# Nanobody design review: MinC

The target is the septum site-determining protein MinC from Pseudomonadota, possibly a single domain of it.

Target sequence: AASGGLMLKAPLRSGKAIVHPDGDVIVLGSVASGSEIIAAGSIHVYGTLRGRASAGALGNRGARIFCRKNEAELLAVDGWYVTAEEMEGVSRGKPVQAFLDGDALRVSTLS

Starting nanobody, numbered sequentially like the target: DVQLVESGGGLVQPGGSLRLSCAASESILNFPGLAWYRQGPGEQRELVAVILGETYTNYADSVKGRFTISRDNAKNMVYLLMSNLRPEDTAVYYCNRYPRGPWGQGTQVTVSS

All structures and changes in binding described here come from computation, not measurement.

## CDR1 and CDR2 against the target's strands

The first candidate carries P32->I in the binder's CDR1, where the proline only grazes target S54 and A76. Its predicted bond with the target is about as strong as the starting design's. The isoleucine packs against target I38, apparently exchanging one modest contact for another, and the starting design remains the current lead.

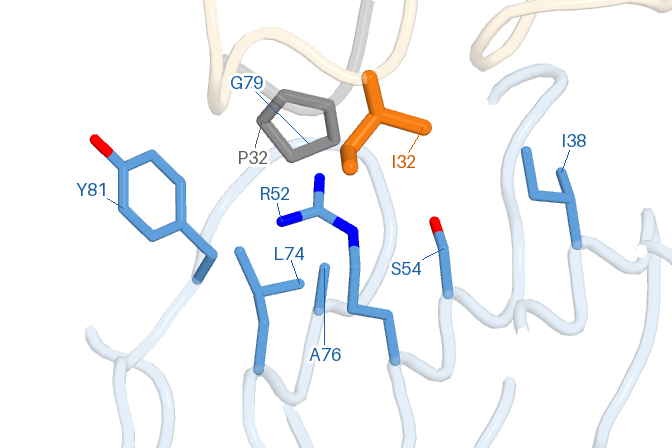
P32->I near target I38, S54 and A76, with the old side chain gray, the new one orange and target residues blue, as in all the close-ups. The close-ups each come from a single predicted structure, whose polar contacts are dashed; the text counts only contacts that most of the models share.

The next candidate pairs G33->S in CDR1 with T55->I in CDR2, at positions that have no consistent contact with the target. We'd expect it to bind more strongly than the current lead, so both mutations are carried forward. Binder S33 brushes target G79, I55 still has no regular partner, and binder F31 now packs against target Y81. The loops may sit better, but neither mutation can be credited alone.

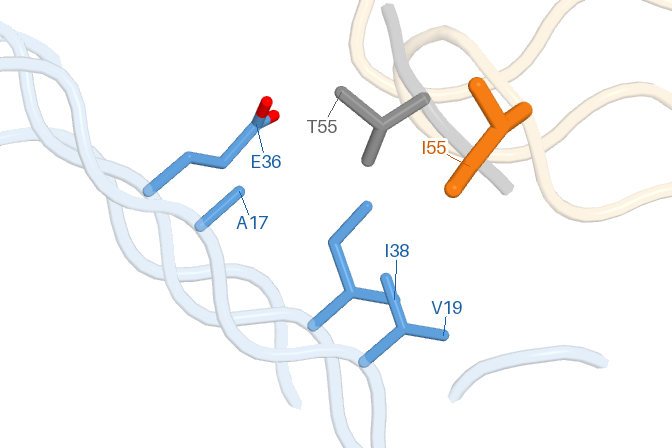
T55->I with target A17, V19, E36 and I38.

P32->Q comes together with P99->Y in CDR3. In the current lead, P32 rests on target L74, A76 and Y81, and P99 on target W80. Our model estimates that the pair leaves binding about the same, and it is not adopted. Q32 lies against target I38 and S54, while Y99 finds no lasting contact. The two effects could be small or could cancel.

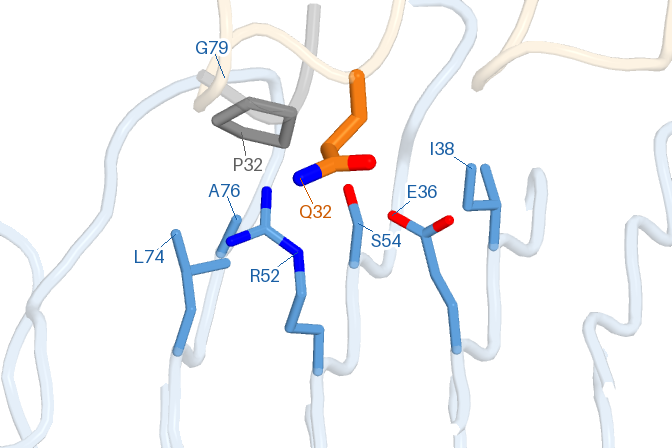
P32->Q with target I38, S54, L74 and A76.

G53->S adds a side chain in CDR2, where the glycine sits at the fringe of target E36 and I38. With this mutation, affinity will probably increase, and the candidate becomes the current lead. The serine forms a hydrogen bond with E36. A small hydroxyl group likely suits this spot because it reaches the carboxylate while taking up little room.

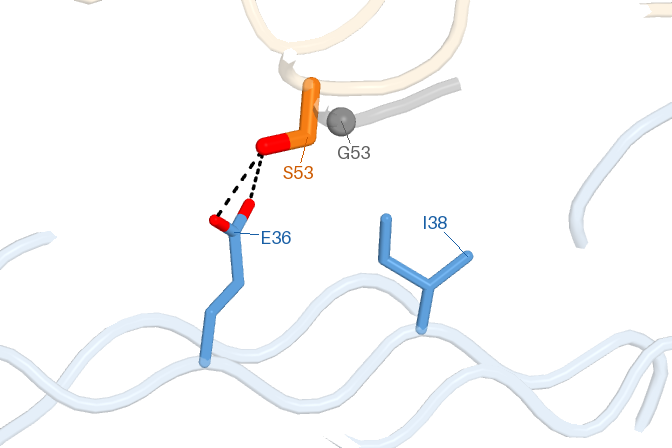
G53->S with target E36 and I38.

## Around target P21, L58 and A76

Y56->R replaces a CDR2 ring that packs against target V19 and P21. Predicted affinity turns out lower, and Y56 stays. The binder adopts a different pose, in which the arginine touches target P21 and L58, hydrogen-bonds to the P21 backbone and forms a salt bridge with target D22. These polar contacts apparently do not make up for losing the ring's fit on the nonpolar V19 and P21.

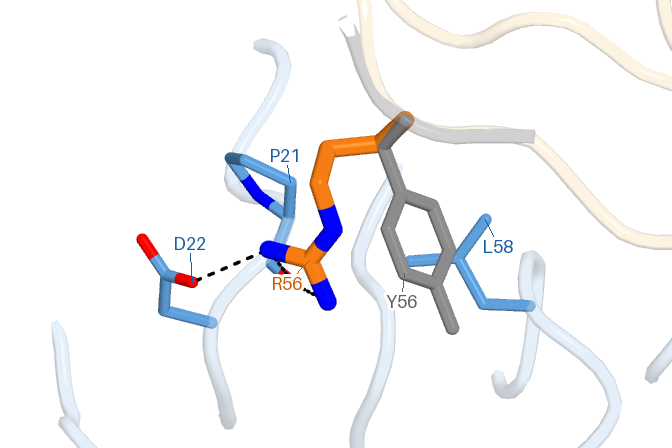
Y56->R with target P21, D22 and L58, the old binder laid onto the new pose.

N58->L changes the binder's CDR2 asparagine that lies against the target's own L58. The modelled bond with the target is weaker than in the current lead, so the mutation is dropped. The leucine keeps that contact, but binder V50 loses target L58 and binder N30 loses target T83. A greasier side chain looks natural beside a leucine, yet here it may nudge the rest of the binder out of place.

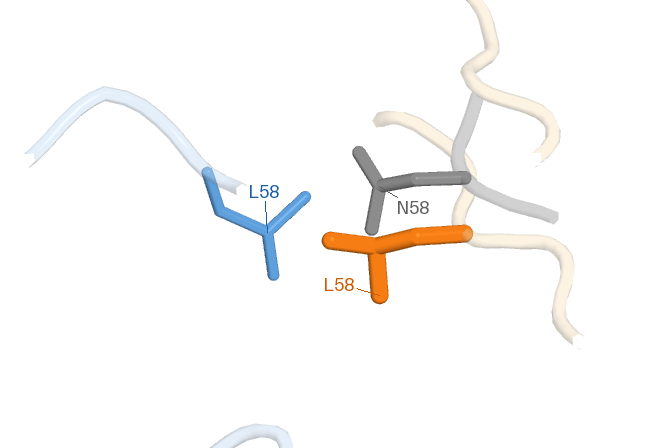
Binder N58->L beside target L58.

P32->Y puts a large ring in CDR1, where the proline now packs against target A76 and Y81. We'd expect far weaker binding than the current lead's, and P32 is retained. The tyrosine hydrogen-bonds to target E36 and packs on S54, L74 and Y81, while binder Y56 gains target L58. However, binder N30 leaves target T83, and binder R100 loses its hydrogen bond to the target G79 backbone. Since isoleucine and glutamine appeared tolerable, the ring's bulk is a likelier problem than the loss of proline.

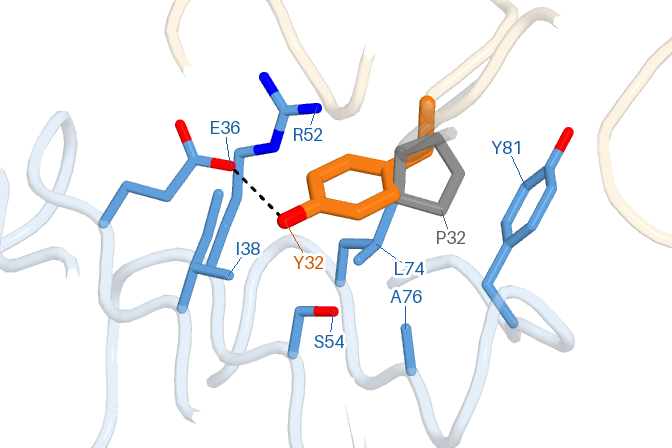
P32->Y with target E36, S54, L74, A76 and Y81.

## CDR3 and CDR2, from target D78 to P21

V50->D in CDR2 is combined with Y98->K in CDR3. Both original residues pack against target L58, and Y98 also hydrogen-bonds to target D78. Our model estimates that the pair sharply diminishes binding, and neither is kept. No reliable pose emerges, so the new contacts are unknown. Placing charges beside a leucine is plausibly costly, but this candidate cannot apportion the blame.

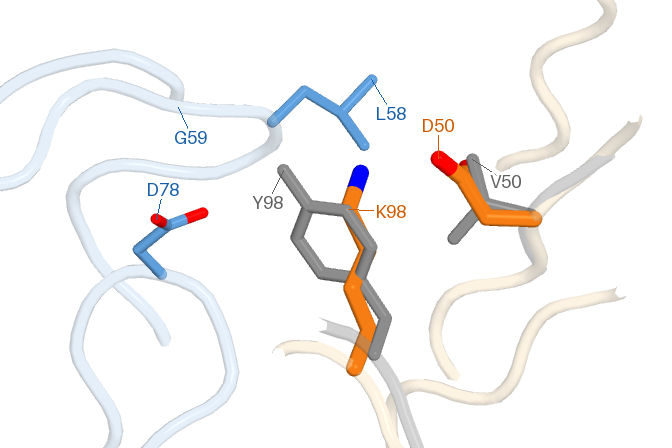
Y98->K and V50->D with target L58, G59 and D78, the variant laid onto the earlier design's pose.

Y98->W keeps an aromatic ring at the position that meets target L58 and D78. With this mutation, affinity will probably fall steeply, so the current lead stands. Again the binder has no trustworthy placement. Tryptophan is larger and lacks the tyrosine hydroxyl, which suggests that aromatic character alone is not enough here.

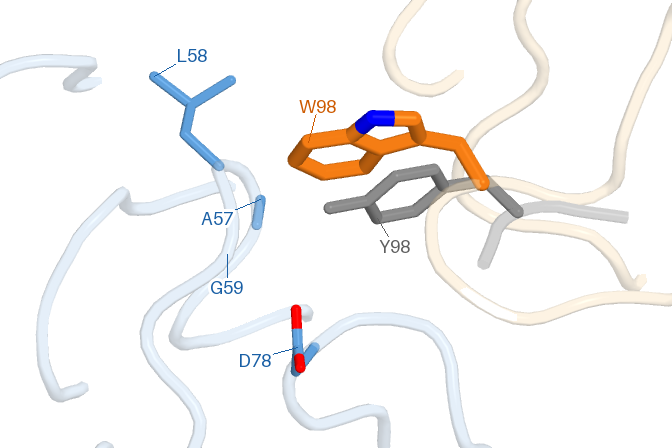
Y98->W with target A57, L58, G59 and D78.

S53->R offers a positive charge in place of the serine that hydrogen-bonds to target E36. Computed affinity turns out much lower, and S53 stays. A salt bridge might seem within reach, but the model cannot settle on a pose. As glycine and serine both fit, there is probably too little space for arginine.

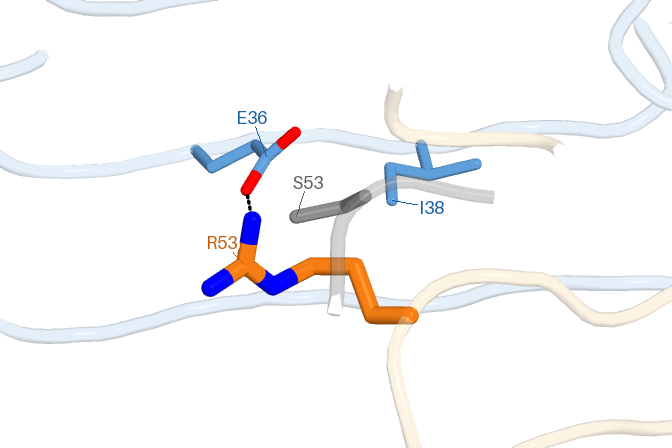
S53->R with target E36 and I38.

Y98->K now appears alone, replacing the tyrosine that contacts target L58 and D78. The predicted bond is far weaker than in the current lead, and the mutation is set aside. The lysine lies against target W80 instead of pairing with D78. Binder P32 moves from target A76 and Y81 to S54, and N30 loses target T83, while binder L52 and P99 pick up target V19 and D78, respectively. Together with the tryptophan result, this suggests that tyrosine's shape and hydroxyl hold the binder in register. It also shows that a large predicted loss does not require V50->D.

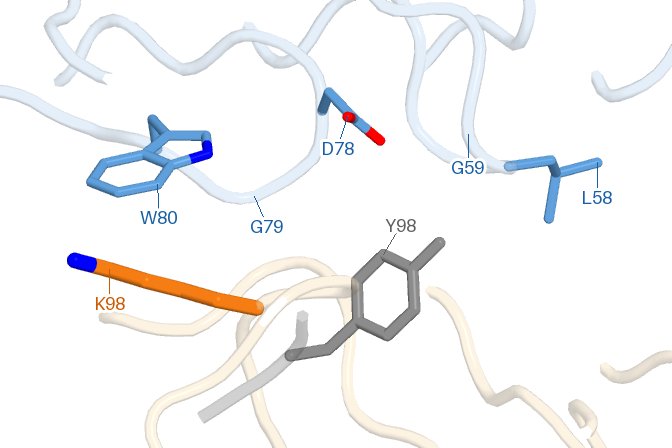
Y98->K with target L58, G59, D78, G79 and W80.

Y56->N puts a short polar side chain in place of the ring on target V19 and P21. We'd expect much weaker binding than the current lead's, so Y56 is kept. The pose changes, and the asparagine packs only against P21. Like arginine, it gives up V19, which points to a need for broad nonpolar coverage here.

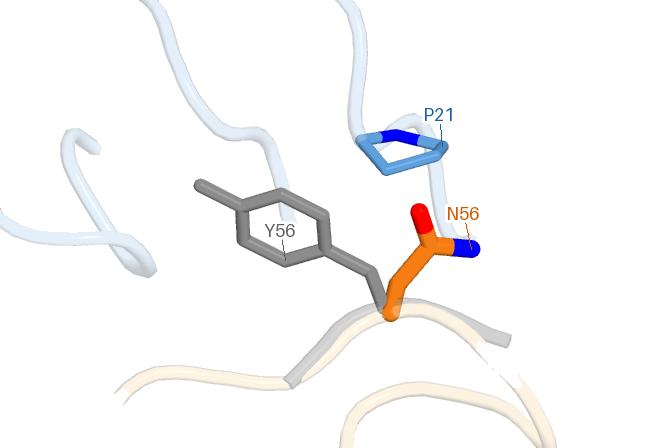
Y56->N with target P21, the old binder laid onto the new pose.

## CDR1 beside target Y81 and T83

F31->I replaces the phenylalanine that packs against target Y81. Our model estimates that it boosts binding, and this candidate becomes the current lead. The isoleucine only skims Y81, and binder P32 loses target A76. The contacts do not explain the gain.

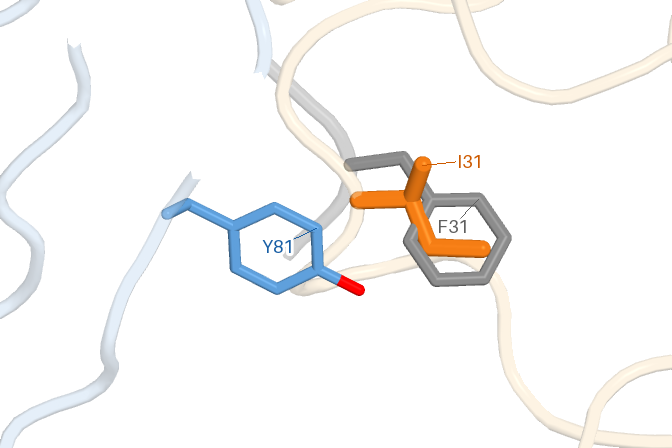
F31->I with target Y81.

N30->W greatly enlarges the residue resting on target T83. With this mutation, affinity will probably stay about where it is, and the current lead is unchanged. The tryptophan also packs against T83, and binder P32 regains target A76. The position seems to have room for bulk without rewarding it.

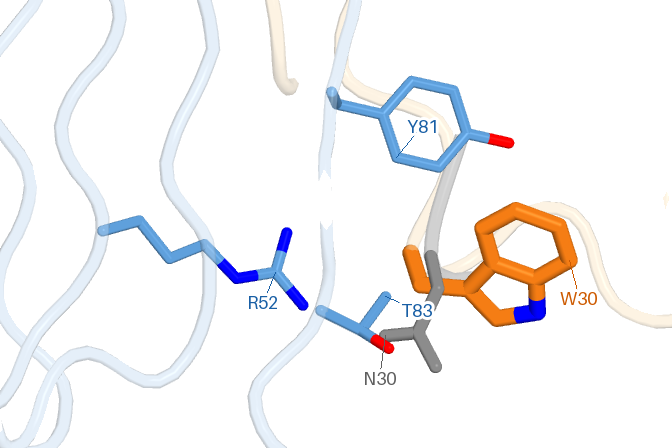
N30->W with target R52, Y81 and T83.

N30->V is paired with P99->L in CDR3. The asparagine touches target T83, and the proline packs against target G79 and W80. Modelled affinity turns out far lower, and both are discarded. V30 shifts to target L74, and L99 makes only glancing contact with target G59 and D78. Binder P32 trades target L74 and Y81 for S54, I55 loses target I38, and L52 gains target V19. This broad rearrangement may explain the loss. Both positions took other side chains without a net penalty, and neither mutation is isolated here.

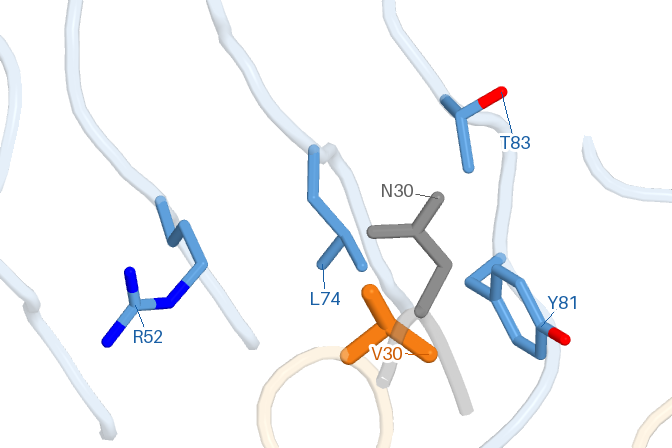
N30->V with target R52, L74, Y81 and T83.

L29->F is combined with P32->Y. The leucine lightly touches target R52, and the proline packs against target L74 and Y81. The predicted bond is far weaker than in the current lead, which stays in place. F29 has no stable contact, while Y32 hydrogen-bonds to target E36 and packs on S54, L74, A76 and Y81. The binder's N30 backbone gains a hydrogen bond to target Y81, and Y56 gains target I38 and L58. The added contacts do not account for the loss, but P32->Y fared similarly alone and is the likelier cause.

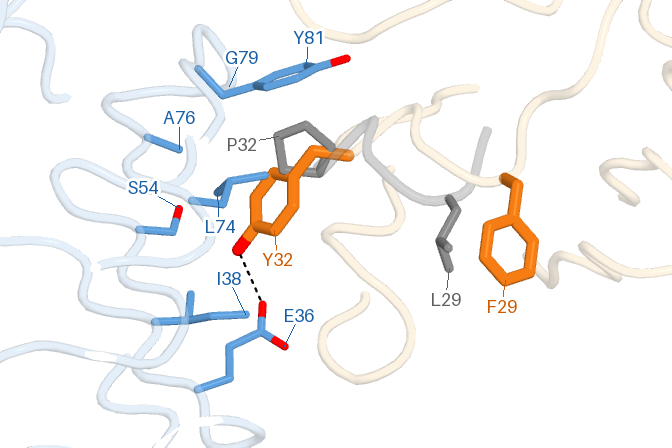
P32->Y and L29->F with target E36, S54, L74, A76 and Y81.

## What the predictions favor

The best design carries F31->I, G33->S, G53->S and T55->I. It is predicted to bind far better than the starting design, and its interface is modelled with confidence.

Final sequence: DVQLVESGGGLVQPGGSLRLSCAASESILNIPSLAWYRQGPGEQRELVAVILSEIYTNYADSVKGRFTISRDNAKNMVYLLMSNLRPEDTAVYYCNRYPRGPWGQGTQVTVSS

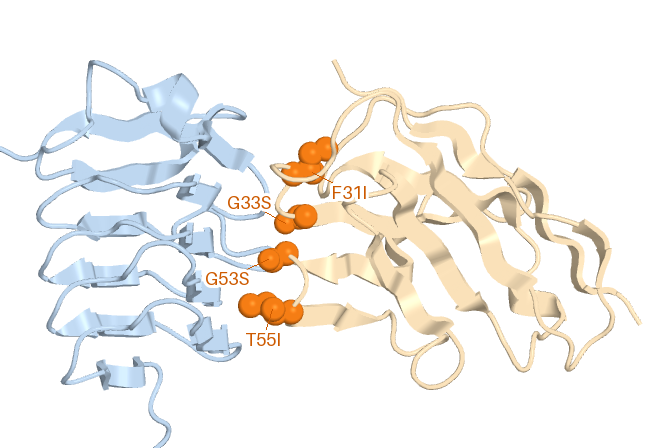
The final complex, with the target pale blue, the binder pale orange and side chains that differ from the start as orange spheres.

The predictions favor nonpolar coverage of target V19, P21, I38 and L58, supplied by binder V50, L52, I55 and Y56, with N58 alongside. Tyrosine is preferred at binder position 56 and at 98, where it packs on target L58 and hydrogen-bonds to D78. Target E36 is best met by a small hydrogen-bond donor, serine, at position 53.

Binder P99 and R100 cover target G79 and W80, with R100 bonding to the G79 backbone. In CDR1, compact P32 sits on target L74 and Y81, N30 rests on T83, and isoleucine is favored over phenylalanine at 31.

The models argue against tyrosine at binder position 32, arginine at 53, arginine or asparagine at 56, leucine at 58, and lysine or tryptophan at 98. On this target, they tend to favor small changes that preserve the pose over large or charged side chains that add local contacts while disturbing others.